# Mutations in an antibody Fv modelled against a YCII-related domain-containing protein

Target, a YCII-related domain-containing protein from Actinomycetes: MDDGAAHEPEEWVVLLHTPGPGVDGPIFGDPRFAHHRAFLQSMAERGWLVAAGPFGDAGAEGMTVLRVRGPGAAAEAKRLAEADQSVTQGLLTVRVRPWRVVSQAEPATS

Starting Fv: VH: EVQLVESGGGLVQPGGSLRLSCAASGYTFTHWQIHWVRQAPGKGLEWVGYNYAGLSTSNYNEKFKGRFTISSDKSKNTAYLQMNSLRAEDTAVYYCSRTLFLPALAYWGQGTLVTVSS VL: DIQMTQSPSSLSASVGDRVTITCRASQALLFGVAWYQQKPGKAPKLLIYSTSNLHTGVPSRFSGSGSGTDFTLTISSLQPEDFATYYCQELNSDSPTFGQGTKVEIK

The site comprised helical residues F28, G29, P31, R32, A34, R37, L40, Q41 and A44, and loop residues D24, G25, P26, D30 and L49. Heavy- and light-chain residues are prefixed H: and L: and numbered sequentially along each chain. Target residues have no prefix.

All structures and changes in binding described here were predicted, and none was measured. Each candidate was compared with the parent sequence, meaning the best design up to that point.

## H:Y50P and L:L91I

H:Y50 in CDR-H2 packed against P31, while L:L91 in CDR-L3 only grazed R37. The candidate came out about level in the prediction and was not retained. Neither replacement kept a steady contact. H:W32 and H:Y52 lost some packing, but H:H31 and H:Q33 formed new hydrogen bonds to the target backbone, which may have compensated.

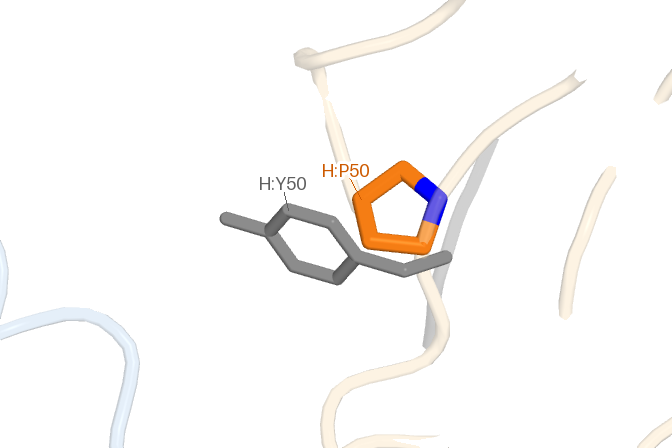
H:Y50P, with the old binder laid onto the new pose and no target residue near enough to draw; close-ups show old side chains in gray, new ones in orange and target residues in blue. These views use one predicted model apiece and draw its polar contacts as dashes; only those that persist from model to model count as bonds in the text.

## H:H31S and L:N92G

H:H31 in CDR-H1 lay against G25 and P26, and L:N92 in CDR-L3 hydrogen-bonded to Q41. This pair came out behind in the prediction. Serine reached only P26, glycine gave up the bond to Q41, and L:L30 lost its backbone bond to that residue too. These losses apparently outweighed a new salt bridge between L:D94 and R37.

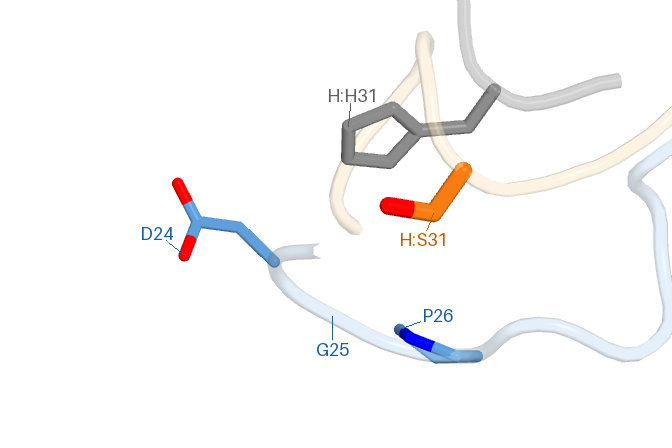
H:H31S beside target D24, G25 and P26.

## H:Y52K

The ring of H:Y52 in CDR-H2 rested on D30 and P31. With lysine there, the prediction put the candidate far behind, and no reliable pose emerged. Although lysine could in principle pair with D30, a flexible, charged chain is probably a poor substitute for a flat ring against proline.

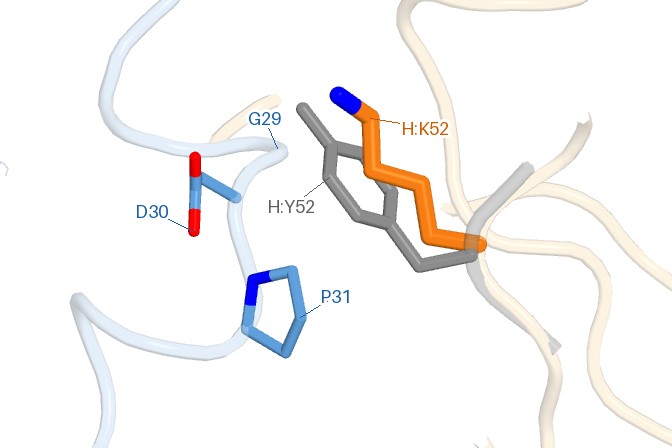
H:Y52K laid onto the earlier design's pose, with target G29, D30 and P31.

## H:T99I

H:T99 in CDR-H3 had no persistent contact with the target. The isoleucine variant came out ahead in the prediction and became the parent sequence. H:I99 packed against G29, and L:S93 gained a backbone hydrogen bond to R37. The larger nonpolar side chain plausibly filled space beside the glycine.

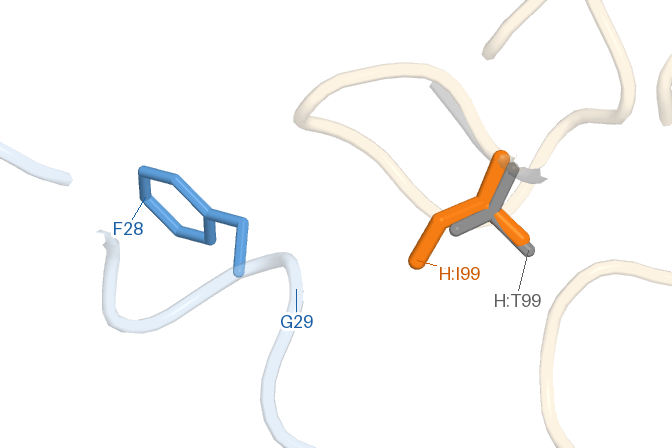
H:T99I near target F28 and G29.

## H:Q33D and H:P103A

H:Q33 in CDR-H1 hydrogen-bonded to the G29 backbone and packed against P31, while H:P103 in CDR-H3 leaned on R37. Together the mutations fell behind in the prediction. Aspartate only brushed G29 and P31, alanine lost R37, and L:L30 and L:S93 lost backbone bonds. Both replacements may have been too small to reach their partners, and new contacts by H:Y52 and H:L102 did not make up the difference.

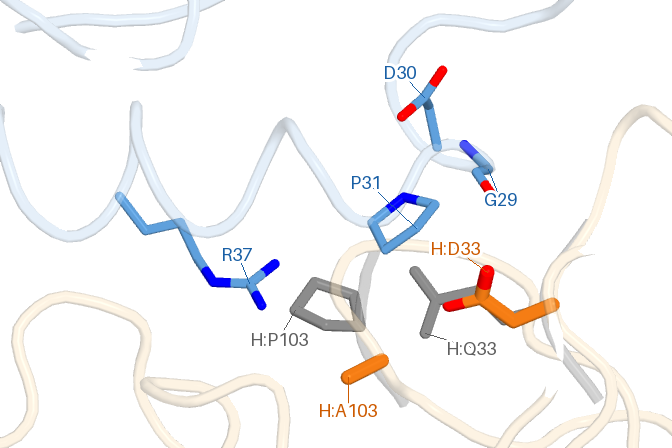
H:Q33D and H:P103A with target G29, D30, P31 and R37.

## H:I99T, H:L100E, H:F101Y and L:L29I

In CDR-H3, H:I99 packed against G29 and H:F101 against F28, whereas H:L100 had no steady partner. L:L29 in CDR-L1 skimmed Q41. The combination came out ahead in the prediction, and all four mutations were carried forward, restoring the original H:T99.

None of the new heavy-chain residues touched the target consistently, and L:I29 still only skimmed Q41. The contacts therefore did not explain the gain, and no single mutation could be credited.

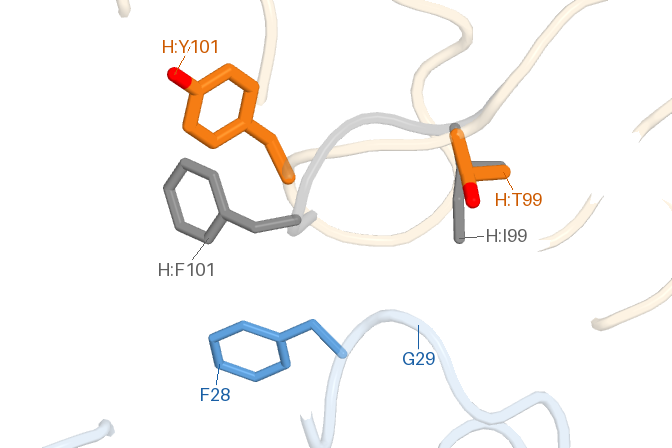
H:I99T and H:F101Y near target F28 and G29.

## H:Y52T

In the new parent sequence, H:Y52 covered G29, D30 and P31. Threonine left the candidate far behind in the prediction. It touched only G29, while H:Q33 and H:Y50 lost their packing on P31 and H:W32 lost G29. Taken with the lysine result, this suggested that the ring both covered the target and supported neighbouring contacts.

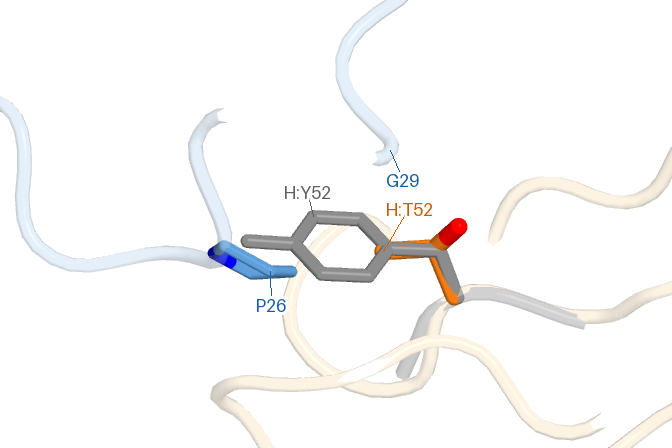
H:Y52T with target P26 and G29, the old binder laid onto the new pose.

## H:L55I, L:L30G, L:F31M and L:D94E

H:L55 in CDR-H2 packed against R32, and L:D94 in CDR-L3 against A34. In CDR-L1, L:L30 touched L40, Q41 and L49 and made a backbone bond to Q41, while L:F31 lay on R37 and L40. The candidate came out far behind in the prediction, with no dependable pose. Stripping nonpolar bulk from CDR-L1 was a plausible cause, although the four mutations were not separated.

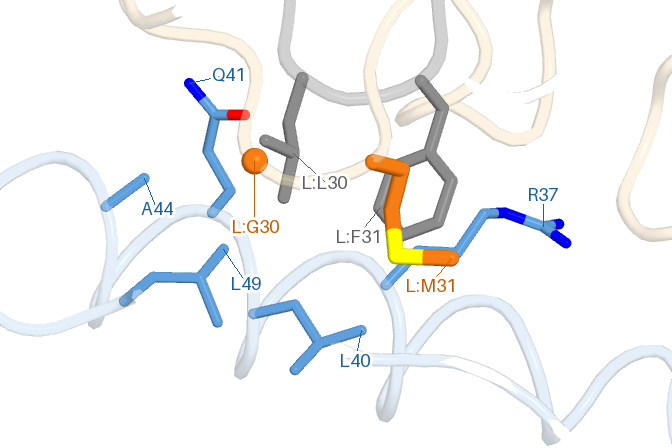
L:L30G and L:F31M with target R37, L40, Q41, A44 and L49.

## L:S93D

L:S93 in CDR-L3 hydrogen-bonded to R37 through its backbone. Aspartate came out behind in the prediction. It formed no salt bridge and scarcely reached R37. L:L91 and L:N92 also lost backbone bonds to R37, as did L:A28 to Q41. The substitution probably shifted the loop, so a nearby opposite charge brought no net benefit.

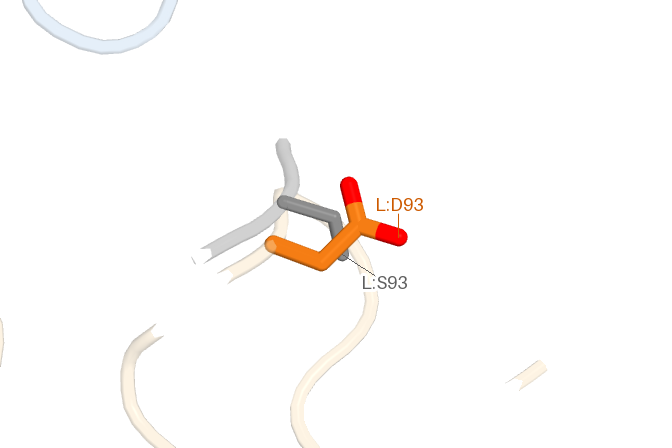
L:S93D, with no target residue near enough to draw.

## H:H31D, H:S56G, H:L102W and L:I29L

H:H31 packed against G25 and P26, and H:L102 in CDR-H3 against F28. H:S56 in CDR-H2 had no steady contact, and L:I29 grazed Q41. The prediction placed this candidate behind the parent sequence. Aspartate kept only P26, and tryptophan left F28 and merely brushed P54, while contacts at the other two positions were unchanged. Lost packing, or an added acid near D24, may have contributed.

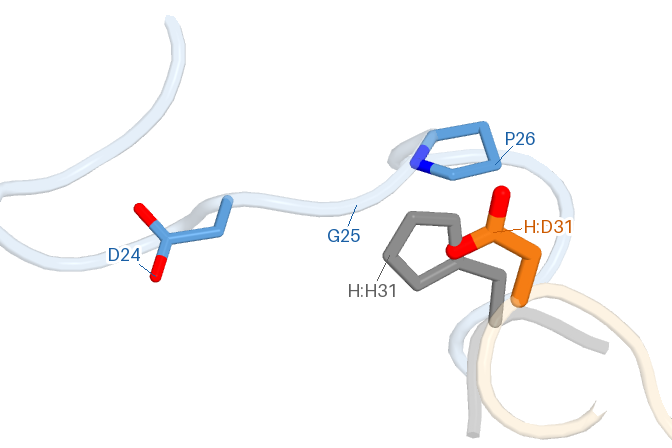
H:H31D beside target D24, G25 and P26.

## H:H31Y, L:F31W, L:S93E and L:D94Y

The original residues contacted G25 and P26 (H:H31), R37 and L40 (L:F31), R37 (L:S93) and A34 (L:D94). This set came out far behind in the prediction.

Several contacts nevertheless looked favorable. H:Y31 added packing and a hydrogen bond at D24, L:W31 kept the phenylalanine's partners, and L:E93 formed a salt bridge with R37. However, L:Y94 had no steady contact, and both L:A28 and L:N92 lost their bonds to Q41. The bulkier residues may have displaced the light chain from Q41.

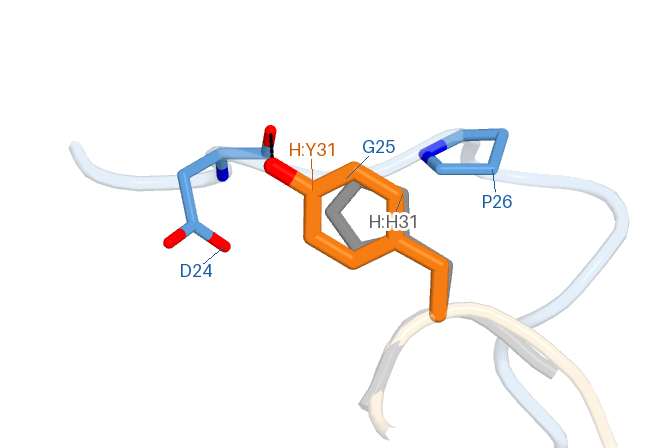
H:H31Y beside target D24, G25 and P26.

## H:L102G and L:D94N

H:L102 packed against F28, and L:D94 against A34. The pair came out ahead in the prediction and both entered the parent sequence. L:N94 packed against P31 and hydrogen-bonded to its backbone and to R37. H:G102 only grazed R37, and L:S93 lost its backbone bond.

Unlike aspartate, asparagine can donate a side-chain hydrogen bond to a backbone carbonyl, while glycine may have relaxed CDR-H3. Either change could have produced the gain.

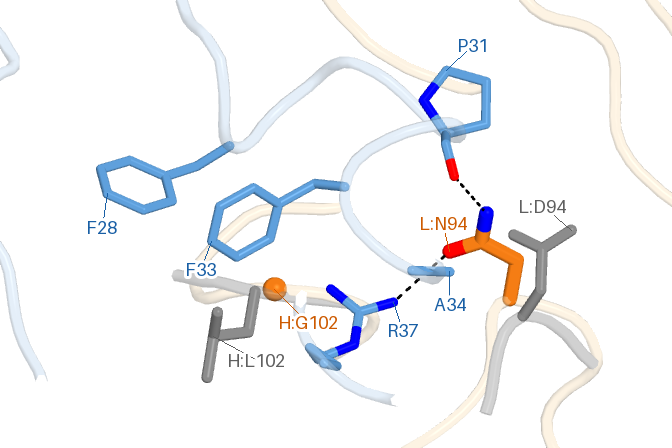
L:D94N and H:L102G with target F28, P31, F33, A34 and R37.

## H:P103A and L:N92G

H:P103 packed against R37, and L:N92 bonded to Q41 and, through its backbone, to R37. Shortening both put the candidate far behind in the prediction. Alanine hardly touched R37, glycine kept only the backbone bond, and L:A28 lost its bond to Q41. Each mutation had appeared in an earlier unfavorable pair, suggesting that both original residues were useful, although neither was changed alone.

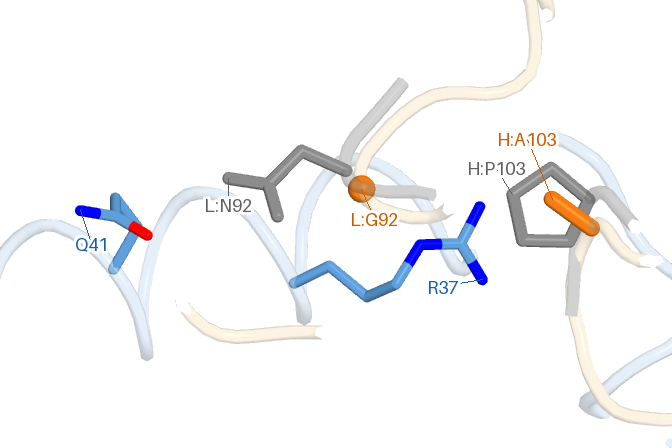
L:N92G and H:P103A with target R37 and Q41.

## H:Y52K, H:L55E, L:L91E and L:N92Q

H:Y52 covered G29, D30 and P31, and H:L55 packed against R32. The backbones of L:L91 and L:N92 bonded to R37, and L:N92 also bonded to Q41. The result came out far behind in the prediction.

Here H:K52 kept the tyrosine's partners and formed a salt bridge with D30, but neither glutamate paired with its nearby arginine. L:Q92 bonded to R37 and only packed against Q41, and L:N94 lost its packing on P31. Charge complementarity seemed unable to replace the original fit.

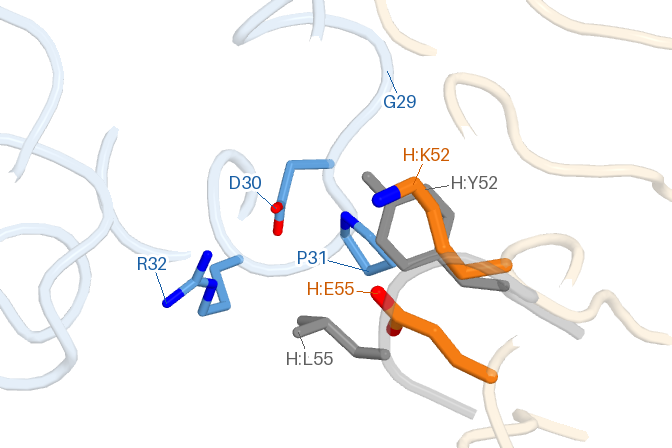
H:Y52K and H:L55E with target G29, D30, P31 and R32.

## L:L30S and L:F31K

L:L30 sat against L40, Q41, A44 and L49, with a backbone bond to Q41, and L:F31 packed against R37 and L40. These polar replacements came out far behind in the prediction and could not be placed with confidence. They probably left the nonpolar patch around L40 poorly covered while bringing a positive charge near R37.

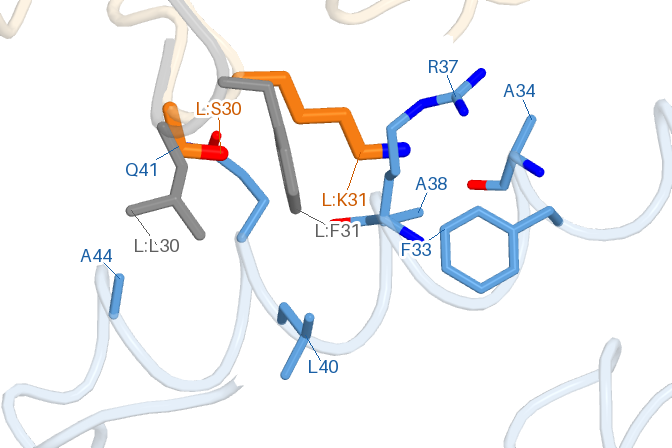
L:L30S and L:F31K laid onto the earlier design's pose, with target F33, A34, R37, A38, L40, Q41 and A44.

## L:N94A

L:N94 packed against P31 and hydrogen-bonded to its backbone and to R37. Alanine came out roughly even in the prediction, and asparagine was kept. L:A94 only brushed A34 and R37, while L:S93 regained its backbone bond to R37. The asparagine's bonds thus appeared replaceable, so the earlier gain may have owed more to removing the aspartate or to H:L102G.

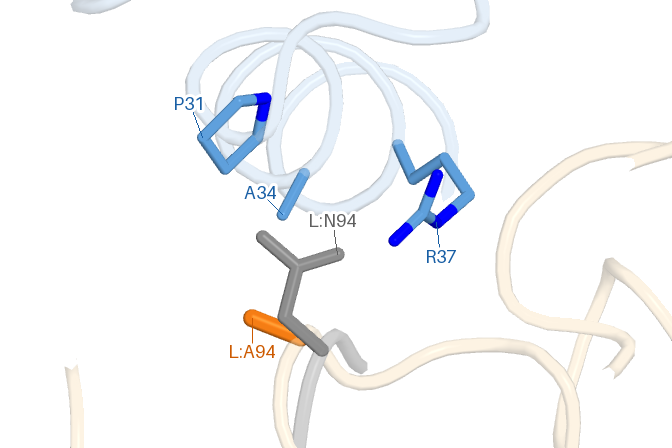
L:N94A with target P31, A34 and R37.

## H:H31I, H:L55F, H:P103Y and L:L91I

H:H31 packed against G25 and P26, H:L55 against R32 and H:P103 against R37, which also bonded to the L:L91 backbone. In the prediction this candidate fell far behind, without a reliable pose. The larger rings may have crowded the two arginines, but no individual cause could be identified.

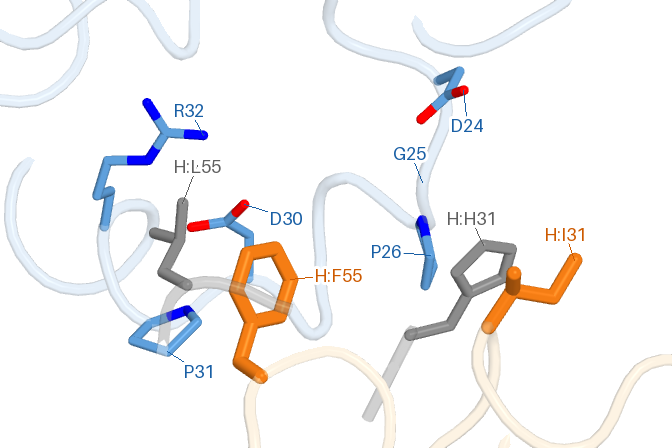
H:H31I and H:L55F with target D24, G25, P26, D30, P31 and R32.

## H:G102A, H:P103M, L:L30F and L:F31G

H:G102 grazed R37 and H:P103 packed against it, while L:L30 and L:F31 covered the patch around L40. The candidate came out far behind in the prediction, and its pose was uncertain. An aromatic ring at L:30 may not have substituted for the one removed at L:31, and replacing glycine and proline could also have reshaped CDR-H3.

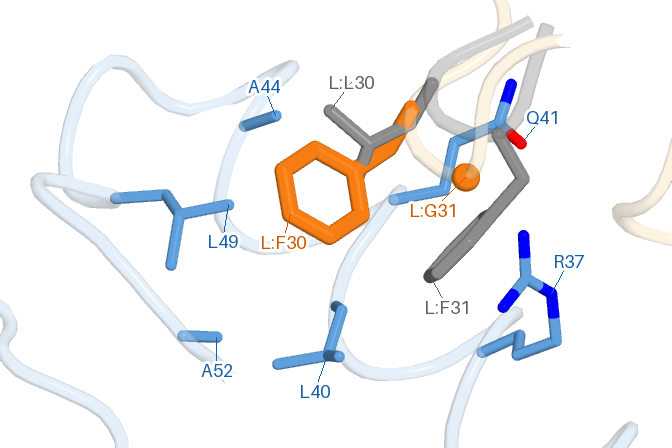
L:L30F and L:F31G with target R37, L40, Q41, A44, L49 and A52.

## The best design and what the target favored

Best Fv: VH: EVQLVESGGGLVQPGGSLRLSCAASGYTFTHWQIHWVRQAPGKGLEWVGYNYAGLSTSNYNEKFKGRFTISSDKSKNTAYLQMNSLRAEDTAVYYCSRTEYGPALAYWGQGTLVTVSS VL: DIQMTQSPSSLSASVGDRVTITCRASQAILFGVAWYQQKPGKAPKLLIYSTSNLHTGVPSRFSGSGSGTDFTLTISSLQPEDFATYYCQELNSNSPTFGQGTKVEIK

This design carried H:L100E, H:F101Y, H:L102G, L:L29I and L:D94N. It came out far ahead of the starting Fv in the prediction, with a confidently modelled interface.

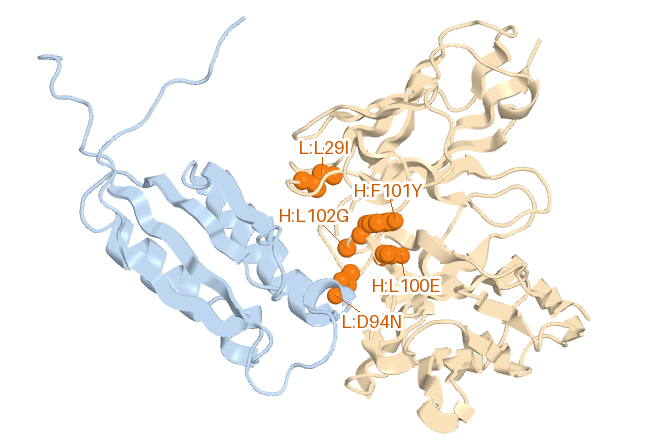
The final complex, with the target in pale blue, the binder in pale orange and side chains that differ from the start as orange spheres.

Over G29, D30 and P31, the predictions favored an aromatic ring at H:52, the clearest requirement shown by single mutations. Around it, H:Q33 bonded to the G29 backbone, H:H31 and H:W32 covered P26, and H:L55 packed against R32.

At the other end of the site, the predictions favored leucine at L:30 and phenylalanine at L:31 over the L40 patch, proline at H:103 against R37, and asparagine at L:92 bonded to Q41. These preferences were inferred from combined mutations. Every candidate that lost a hydrogen bond to Q41 came out behind.

Improvements arose at the margins of this core, in H:99 to H:102, L:29 and L:94, where a small neutral side chain sufficed at the last position. The predictions argued against shrinking the main packing residues, disturbing the CDR-L3 backbone beside R37, or adding charges simply to match D30, R32 or R37.